# Refining a nanobody against uracil-DNA glycosylase

The target is a bacterial uracil-DNA glycosylase, a repair enzyme that removes uracil from DNA. The binder is a nanobody.

Target sequence: MSNVAAQQTLSFEPAPLNDAHLTQWPPLLAGLDEHWAKMVRGFFASSAGGELNAKLENILAAGHVVYPPDPLLALRLTPLQDVRVVILGQDPYHGPGQAQGLAFSVAPGVRVPPSLRNIFKELARSLAVPIPAQGSLEHWAKQGVLLLNACLTVEAGQPGSHARLGWETLTDAMVKAVAQRKRPAVFMLWGAHAQAKKMLIDAADPEQIHLVLQANHPSPLSAMRPPVPFIGCGHFVQADQFLKKNGGKPIEW

Starting nanobody: QVQLQESGGGLVQAGGSLRLSCAASGYALSTLDMGWYRQAPGKEREFVAAILLYGTTLYADSVKGRFTISRDNAKNTVYLQMNSLKPEDTAVYYCAAVALSDPVDIYWGQGTQVTVSS

Backbone model:
Amino acid sequence: MSNVAAQQTLSFEPAPLNDAHLTQWPPLLAGLDEHWAKMVRGFFASSAGGELNAKLENILAAGHVVYPPDPLLALRLTPLQDVRVVILGQDPYHGPGQAQGLAFSVAPGVRVPPSLRNIFKELARSLAVPIPAQGSLEHWAKQGVLLLNACLTVEAGQPGSHARLGWETLTDAMVKAVAQRKRPAVFMLWGAHAQAKKMLIDAADPEQIHLVLQANHPSPLSAMRPPVPFIGCGHFVQADQFLKKNGGKPIEW
Amino acid sequence: QVQLQESGGGLVQAGGSLRLSCAASGYALSTLDMGWYRQAPGKEREFVAAILLYGTTLYADSVKGRFTISRDNAKNTVYLQMNSLKPEDTAVYYCAAVALSDPVDIYWGQGTQVTVSS
């Protein structure tokens, strides 16, 4: 009987089981920029963060499957001082192998979900570029696009299941931290849940130095609908123009 | 795969009401964006209403104030309450679903006929 066949099956890149998931909590903070790390540590030391940590530890100890495998990935890829664009999502994809820790993004090799397909249609239409072939948005994040969900974890197959764990205390503070900077940024608020954060952004930015863009959610059921259809909204062009006006180069989307 | 079965269509006089139902199977309703479209003879399928996963509702201008979309996750069913019906509401009404984790854009039901007589 051949151990070589078993080793060959396991020896090249770990073939993803397409079930990459959160395996331990609390997370390592190594690799976060110091500004994000300070905020995360402060949150975990707070009453709300301590309760969230205890709940997540219990959920994992009970054997529940939680996505994404790295809830803090957006913060690892986009340091606070590098943020140029904020795109807000609600919670991670709840299907196996999809969520990587960036709003709307799916892991490489995963089929592009419907909302992301509409994001790519608008990108291609407005910038006159080809529709992207794969759904990872890591290259956006590495260029200063903070792809932040309001809730950073989800139980498999149960969207919104972690909405009350207290994640929004941390993620609202992060949105506020970007808005309080003196360096202008673009906020793209797609759908009612993201648009509800406009009051927080405006309160944190009394000089109104940021560009706040609003459109319907990119879901196929809302993307073409009034009042502000996502398809045709022009947000990528407007963001690039704003960044250029403020001394930055456009994002290579 | 999502499977959708509409019911509740029929003949009604102008000014009347109907309630359409759409039973979903294959996915929990709580994982879906849901909506209704309609298609009159010789016309393109047009949007009527949607209820997104986290509760946002959307309506075509032609039905605002007359139609209400709602969901009952325990029954895995979405509803369209249609009040103050007009002859121009006559169409086949299709239930629509988007599974956020699935590459298919929209899953469609088989449709239910609504006929509004004057």

The site consists mostly of loops. It includes target Gln90, Asp91, His94 and Pro159, the stretch from Ser219 to Arg225, and the helical residues Pro114 and Arg117. Numbering is sequential along each chain and follows no antibody scheme.

All structures and outcomes here are computed predictions, untested by experiment. Each candidate makes two nanobody substitutions in the current lead, initially the starting design, and is compared with that lead.

## Candidate 1

What affinity change is expected from aspartate 33 to glutamate with tyrosine 54 to histidine? Asp33 hydrogen-bonds to target Ser219 and contacts Leu221. Tyr54 lies against target Gln90 and Gly160 and hydrogen-bonds to Asp91.

Result: A predicted increase, making this the current lead. Glu33 keeps only the Ser219 bond, and His54 only the Gln90 contact. Binder Leu52 replaces Ile106 against target Leu221, and binder Leu100 gains a backbone hydrogen bond to target Gln98. The benefit may come from this resettling.

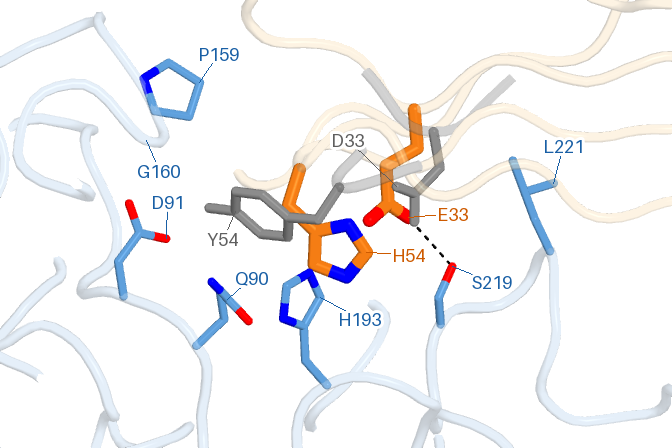
Tyrosine 54 to histidine and aspartate 33 to glutamate near target Gln90, Asp91 and Ser219, with old side chains gray, new ones orange and target residues blue. Each close-up shows one of several predicted models, with close polar atoms joined by dashes; the discussion ignores those that don't recur across predictions.

## Candidate 2

Consider leucine 53 to lysine with serine 101 to proline. Leu53 rests on target Pro159, and Ser101 grazes target Gln98. Does the pair raise, lower or preserve predicted binding?

Result: It lowers it, so the lead stays. The nanobody shifts, with Lys53 hydrogen-bonding to target Gln90 and Pro101 meeting target Asp91, Pro92 and Tyr93. Binder Ala50 and Leu52 leave target Leu221, and that lost hydrophobic packing may outweigh the new contacts.

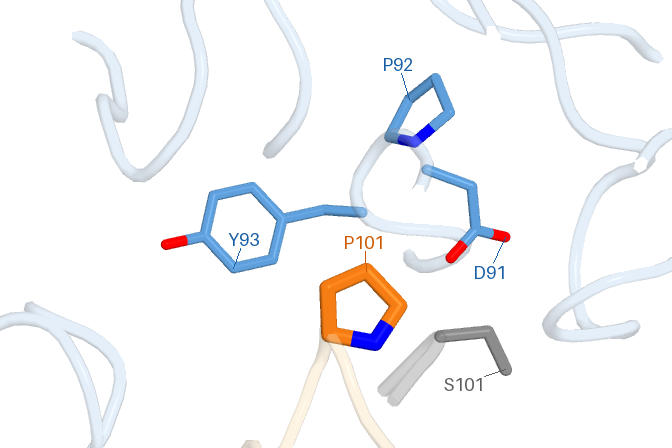
Serine 101 to proline near target Asp91, Pro92 and Tyr93, with the old binder overlaid on the new pose.

## Candidate 3

How do leucine 52 to glycine and aspartate 105 to glutamate change affinity? Leu52 contacts target Leu221, and Asp105 forms a salt bridge with target Arg117.

Result: They probably lower it sharply, and no reliable binding arrangement emerges. Glycine removes a hydrophobic side chain, while glutamate keeps the charge but may overreach.

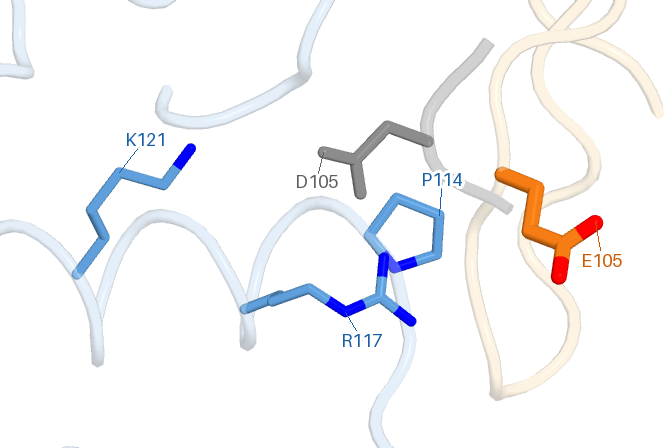
Aspartate 105 to glutamate, overlaid on the earlier pose, near target Pro114, Arg117 and Lys121.

## Candidate 4

Is alanine 99 to tryptophan with proline 103 to aspartate likely to gain or lose affinity? Ala99 brushes target Pro114. Pro103 contacts target Arg111, and its backbone hydrogen-bonds to Arg117.

Result: It is likely to lose a great deal, and the docking is uncertain. Tryptophan may be too bulky for this part of the binder's CDR3 loop.

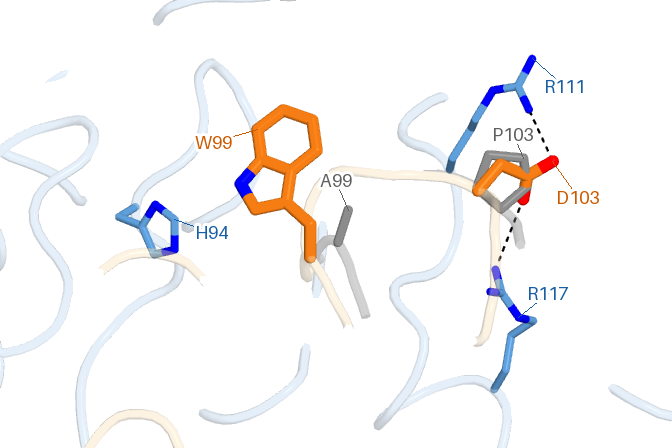
Proline 103 to aspartate and alanine 99 to tryptophan near target His94, Arg111 and Arg117.

## Candidate 5

What is the binding outcome of glutamate 33 to glutamine with alanine 99 to glycine? Glu33 hydrogen-bonds to target Ser219, and Ala99 lightly touches target Pro114.

Result: A large predicted reduction. Both contacts survive, but binder Leu100 loses its backbone bond to target Gln98. Glycine may loosen the loop, or neutral glutamine may be a poorer partner for the serine hydroxyl.

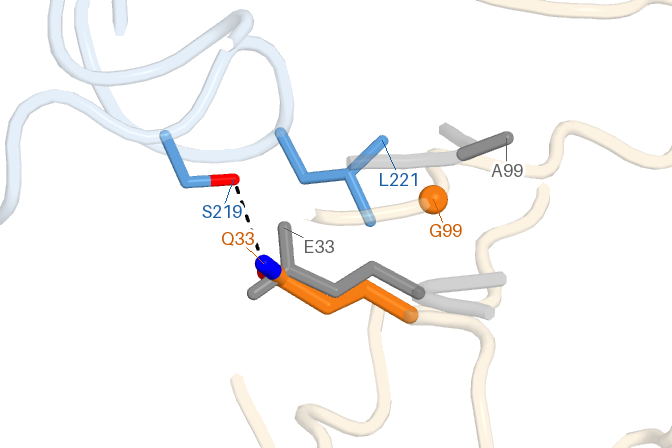
Glutamate 33 to glutamine and alanine 99 to glycine, shown with target Ser219 and Leu221.

## Candidate 6

Is serine 30 to threonine with valine 104 to serine predicted to strengthen or weaken binding? Ser30 skims target Pro159, and Val104 skims target Pro114 and Arg117.

Result: It is predicted to weaken it greatly, leaving no dependable pose. Such slight contacts do not explain the loss.

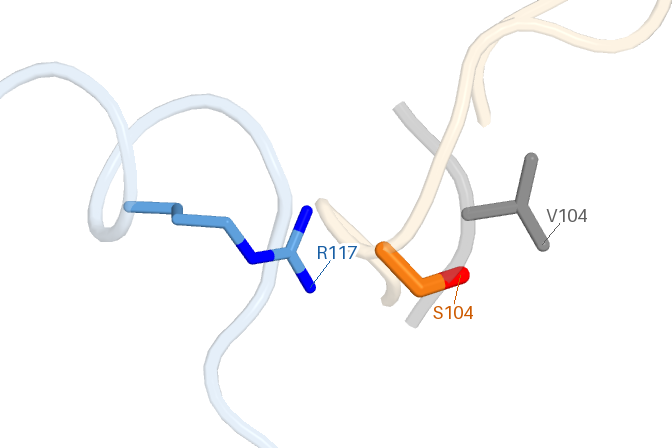
Valine 104 to serine, overlaid on the earlier pose, near target Arg117.

## Candidate 7

What affinity change is expected from threonine 31 to arginine with isoleucine 106 to leucine? Thr31 sits against target His94, and Ile106 against target Pro220.

Result: A large predicted decrease. Arg31 still contacts His94, but Leu106 leaves Pro220 and only grazes target Leu221. Isoleucine's branching may fit the proline ring better, though arginine could share the blame.

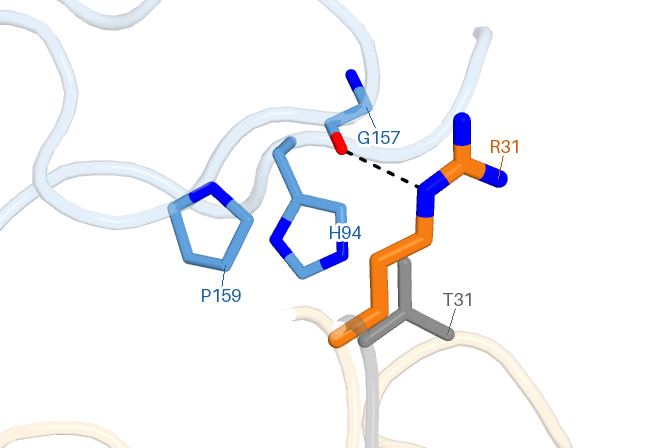
Threonine 31 to arginine near target His94, Gly157 and Pro159.

## Candidate 8

Consider leucine 52 to serine with valine 104 to aspartate. Leu52 contacts target Leu221, and Val104 brushes target Pro114 and Arg117. Does predicted binding rise, fall or hold?

Result: It falls steeply, and the nanobody cannot be placed reliably. Both substitutions make hydrophobic positions polar, which may undermine packing.

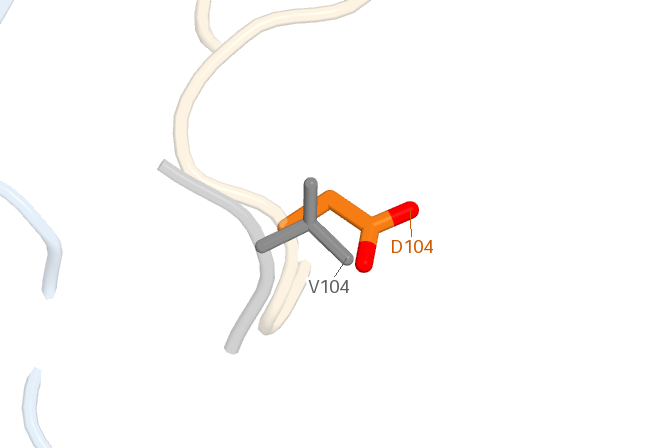
Valine 104 to aspartate, with no target residue close enough to draw.

## Candidate 9

How do alanine 99 to proline and isoleucine 106 to methionine change affinity? Ala99 grazes target Pro114, and Ile106 rests on target Pro220.

Result: They probably lower it greatly, with no trustworthy pose. Proline restricts the backbone and methionine is more flexible than isoleucine, but this pair cannot separate their effects.

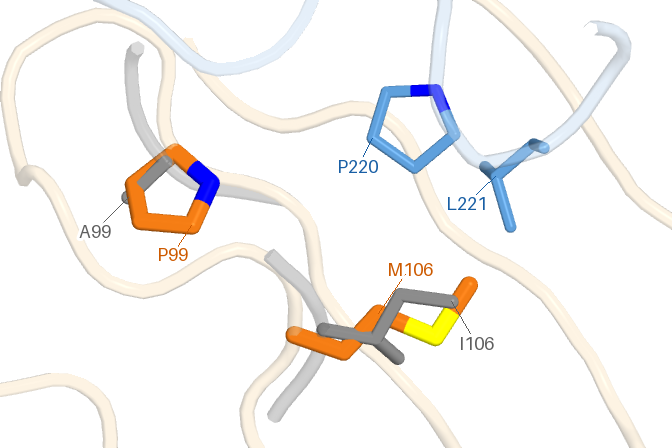
Isoleucine 106 to methionine and alanine 99 to proline, shown with target Pro220 and Leu221.

## Candidate 10

Is serine 101 to lysine with isoleucine 106 to aspartate likely to gain or lose affinity? Ser101 skims target Gln98, and Ile106 contacts target Pro220.

Result: A heavy loss is likely, and the placement is uncertain. A carboxylate presumably suits the nonpolar proline ring poorly, and lysine may add to the cost.

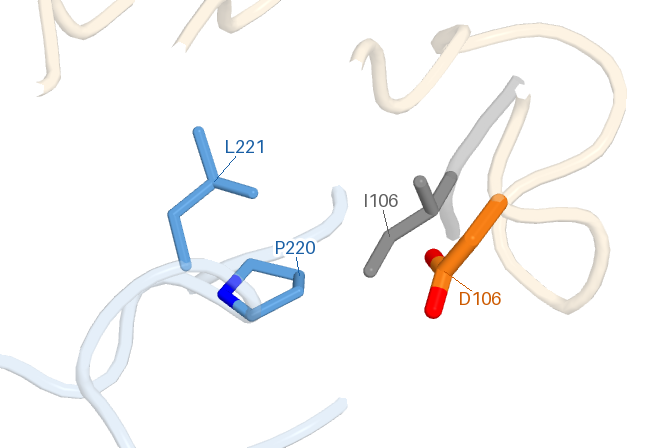
Isoleucine 106 to aspartate near target Pro220 and Leu221.

## Candidate 11

What is the binding outcome of leucine 53 to asparagine with valine 98 to tyrosine? Leu53 lies on target Pro159. Binder Val98 nestles among target Pro114, Pro220 and Leu221.

Result: A large predicted reduction, without a reliable pose. Tyrosine may crowd valine's niche, while asparagine offers Pro159 little hydrophobic surface.

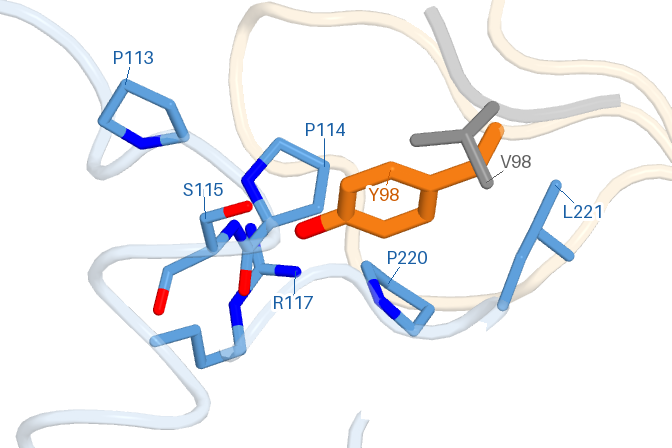
Valine 98 to tyrosine, overlaid on the earlier pose, near target Pro114, Pro220 and Leu221.

## Candidate 12

Is glutamate 33 to serine with histidine 54 to serine predicted to strengthen or weaken binding? Glu33 hydrogen-bonds to target Ser219, and His54 contacts target Gln90.

Result: It is predicted to weaken it markedly, and the docking is unresolved. Serine may be too short to reach either partner.

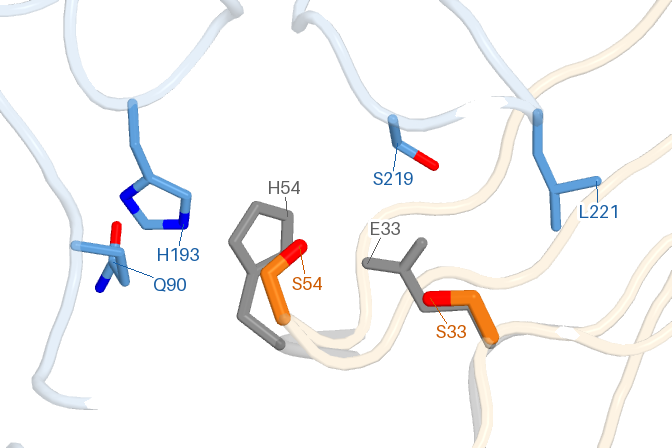
Histidine 54 and glutamate 33 to serine, overlaid on the earlier pose, near target Gln90 and Ser219.

## Candidate 13

What affinity change is expected from alanine 99 to proline with leucine 100 to glutamine? Ala99 brushes target Pro114, and Leu100's backbone hydrogen-bonds to target Gln98.

Result: A predicted increase, and this becomes the current lead. Both contacts persist, and binder Asp105 now also touches target Pro220. Proline may steady the loop, and glutamine may suit its polar neighbors. Since Pro99 is tolerated here, methionine is the likelier cause of candidate 9's loss.

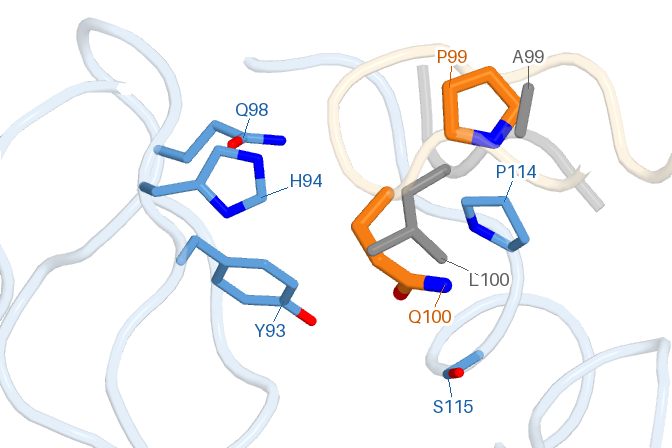
Leucine 100 to glutamine and alanine 99 to proline near target His94, Gln98 and Pro114.

## Candidate 14

Consider aspartate 102 to arginine with isoleucine 106 to asparagine. Asp102 grazes target Pro114, and Ile106 lies against target Pro220. Does the pair raise, lower or preserve predicted binding?

Result: It lowers it greatly, leaving no dependable pose. Asparagine may forfeit the hydrophobic contact, and arginine may be repelled by the target's own arginines.

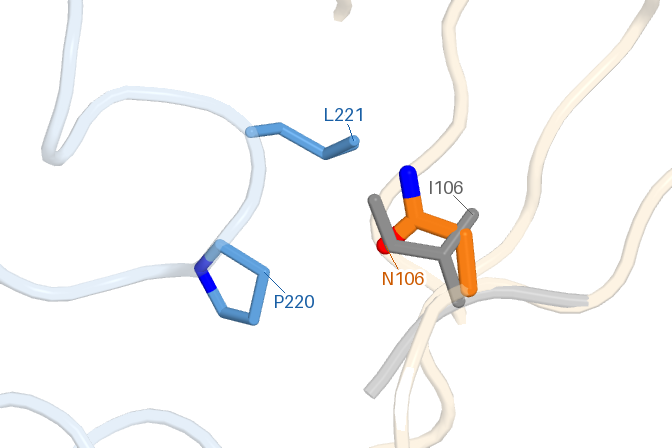
Isoleucine 106 to asparagine, overlaid on the earlier pose, near target Pro220 and Leu221.

## Candidate 15

How do leucine 52 to phenylalanine and alanine 96 to leucine change affinity? Leu52 contacts target Leu221, which Ala96 only skims.

Result: They probably lower it sharply. Both new side chains meet Leu221, and Phe52 also reaches target Ser219, but binder Tyr37 loses its Leu221 contact. The added bulk may overfill the space around that target leucine.

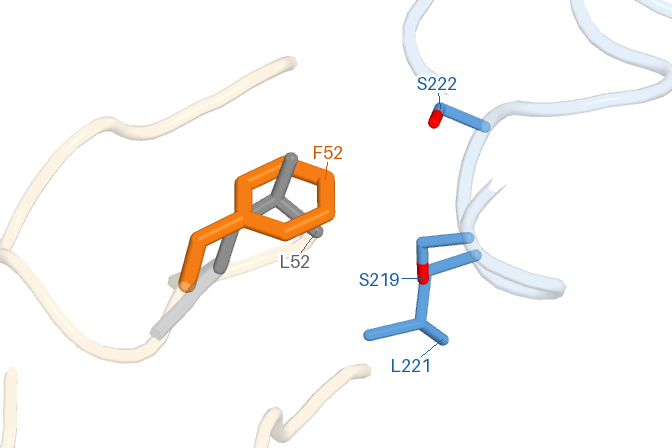
Leucine 52 to phenylalanine near target Ser219, Leu221 and Ser222.

## Candidate 16

Is leucine 52 to valine with aspartate 102 to serine likely to gain or lose affinity? Leu52 touches target Leu221, and Asp102 brushes target Pro114.

Result: It is likely to lose a great deal. Val52 meets target His217 and Ser219 instead, and Ser102 grazes target Arg117. Binder Tyr37, His54 and Gln100 lose their links to target Leu221, Pro159 and Gln98, respectively, suggesting a poorer overall fit.

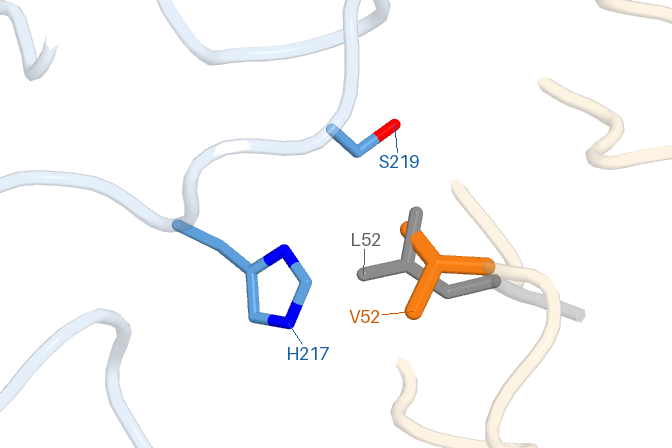
Leucine 52 to valine near target His217 and Ser219, with the old binder overlaid on the new pose.

## Candidate 17

What is the binding outcome of serine 101 to aspartate with proline 103 to glycine? Ser101 skims target Gln98. Pro103 contacts target Arg111, and its backbone hydrogen-bonds to Arg117.

Result: A predicted improvement, giving a new lead. Asp101 still grazes Gln98, Gly103 keeps only the Arg117 bond, and binder Gln100 gains contact with target His94. Glycine may let the loop settle, and aspartate may complement the site's arginines, though it forms no salt bridge.

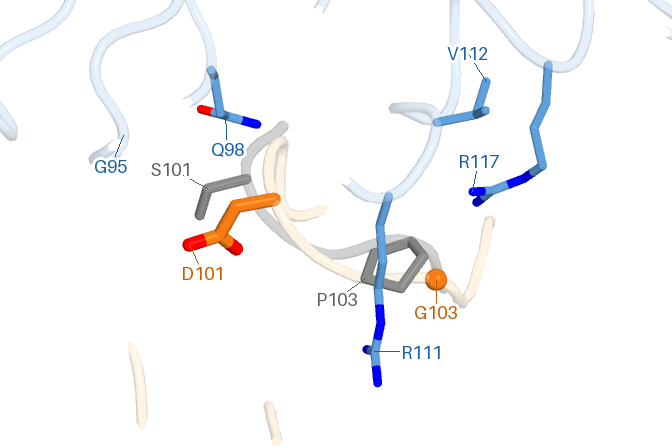
Proline 103 to glycine and serine 101 to aspartate near target Gln98, Arg111 and Arg117.

## The final design

Candidate 17 is the best overall, carrying Glu33, His54, Pro99, Gln100, Asp101 and Gly103. It is predicted to bind far better than the starting design, and its interface is modelled with confidence.

Final nanobody: QVQLQESGGGLVQAGGSLRLSCAASGYALSTLEMGWYRQAPGKEREFVAAILLHGTTLYADSVKGRFTISRDNAKNTVYLQMNSLKPEDTAVYYCAAVPQDDGVDIYWGQGTQVTVSS

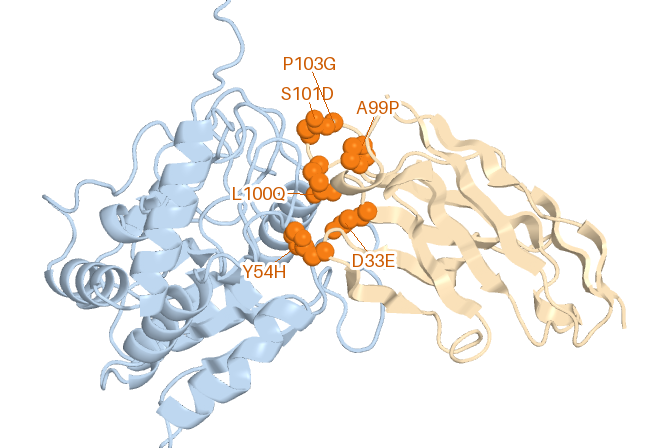
The final complex, with the target pale blue, the nanobody pale orange and side chains that differ from the start as orange spheres.

## What the target wants

Because substitutions come in pairs, preferences at single positions are inferences.

The predictions favor a snug hydrophobic fit around target Pro114, Pro220 and Leu221, supplied by binder Tyr37, Ala50, Val98 and Ile106. Binder Leu53 covers target Pro159, while Phe47 and Leu58 rest on target Arg225 and Ser222. Leu52 also seems worth keeping: it makes no clear contact in the final model, yet every candidate replacing it fares much worse.

The favored polar contacts pair binder Glu33 with target Ser219, His54 with Asp91 (a hydrogen bond restored in the final model), and Asp105 with Arg117. Backbone hydrogen bonds from binder Tyr59, Gln100 and Gly103 reach target Arg225, Gln98 and Arg117, and binder Thr31 and Gln100 contact target His94.

Binder positions 99 to 103 offer the most room for adjustment. Elsewhere, the predictions argue against extra bulk at 96 or 98, polar residues at 53 or 104, shortening both 33 and 54, and replacing Ile106. No candidate adding lysine or arginine improves predicted binding.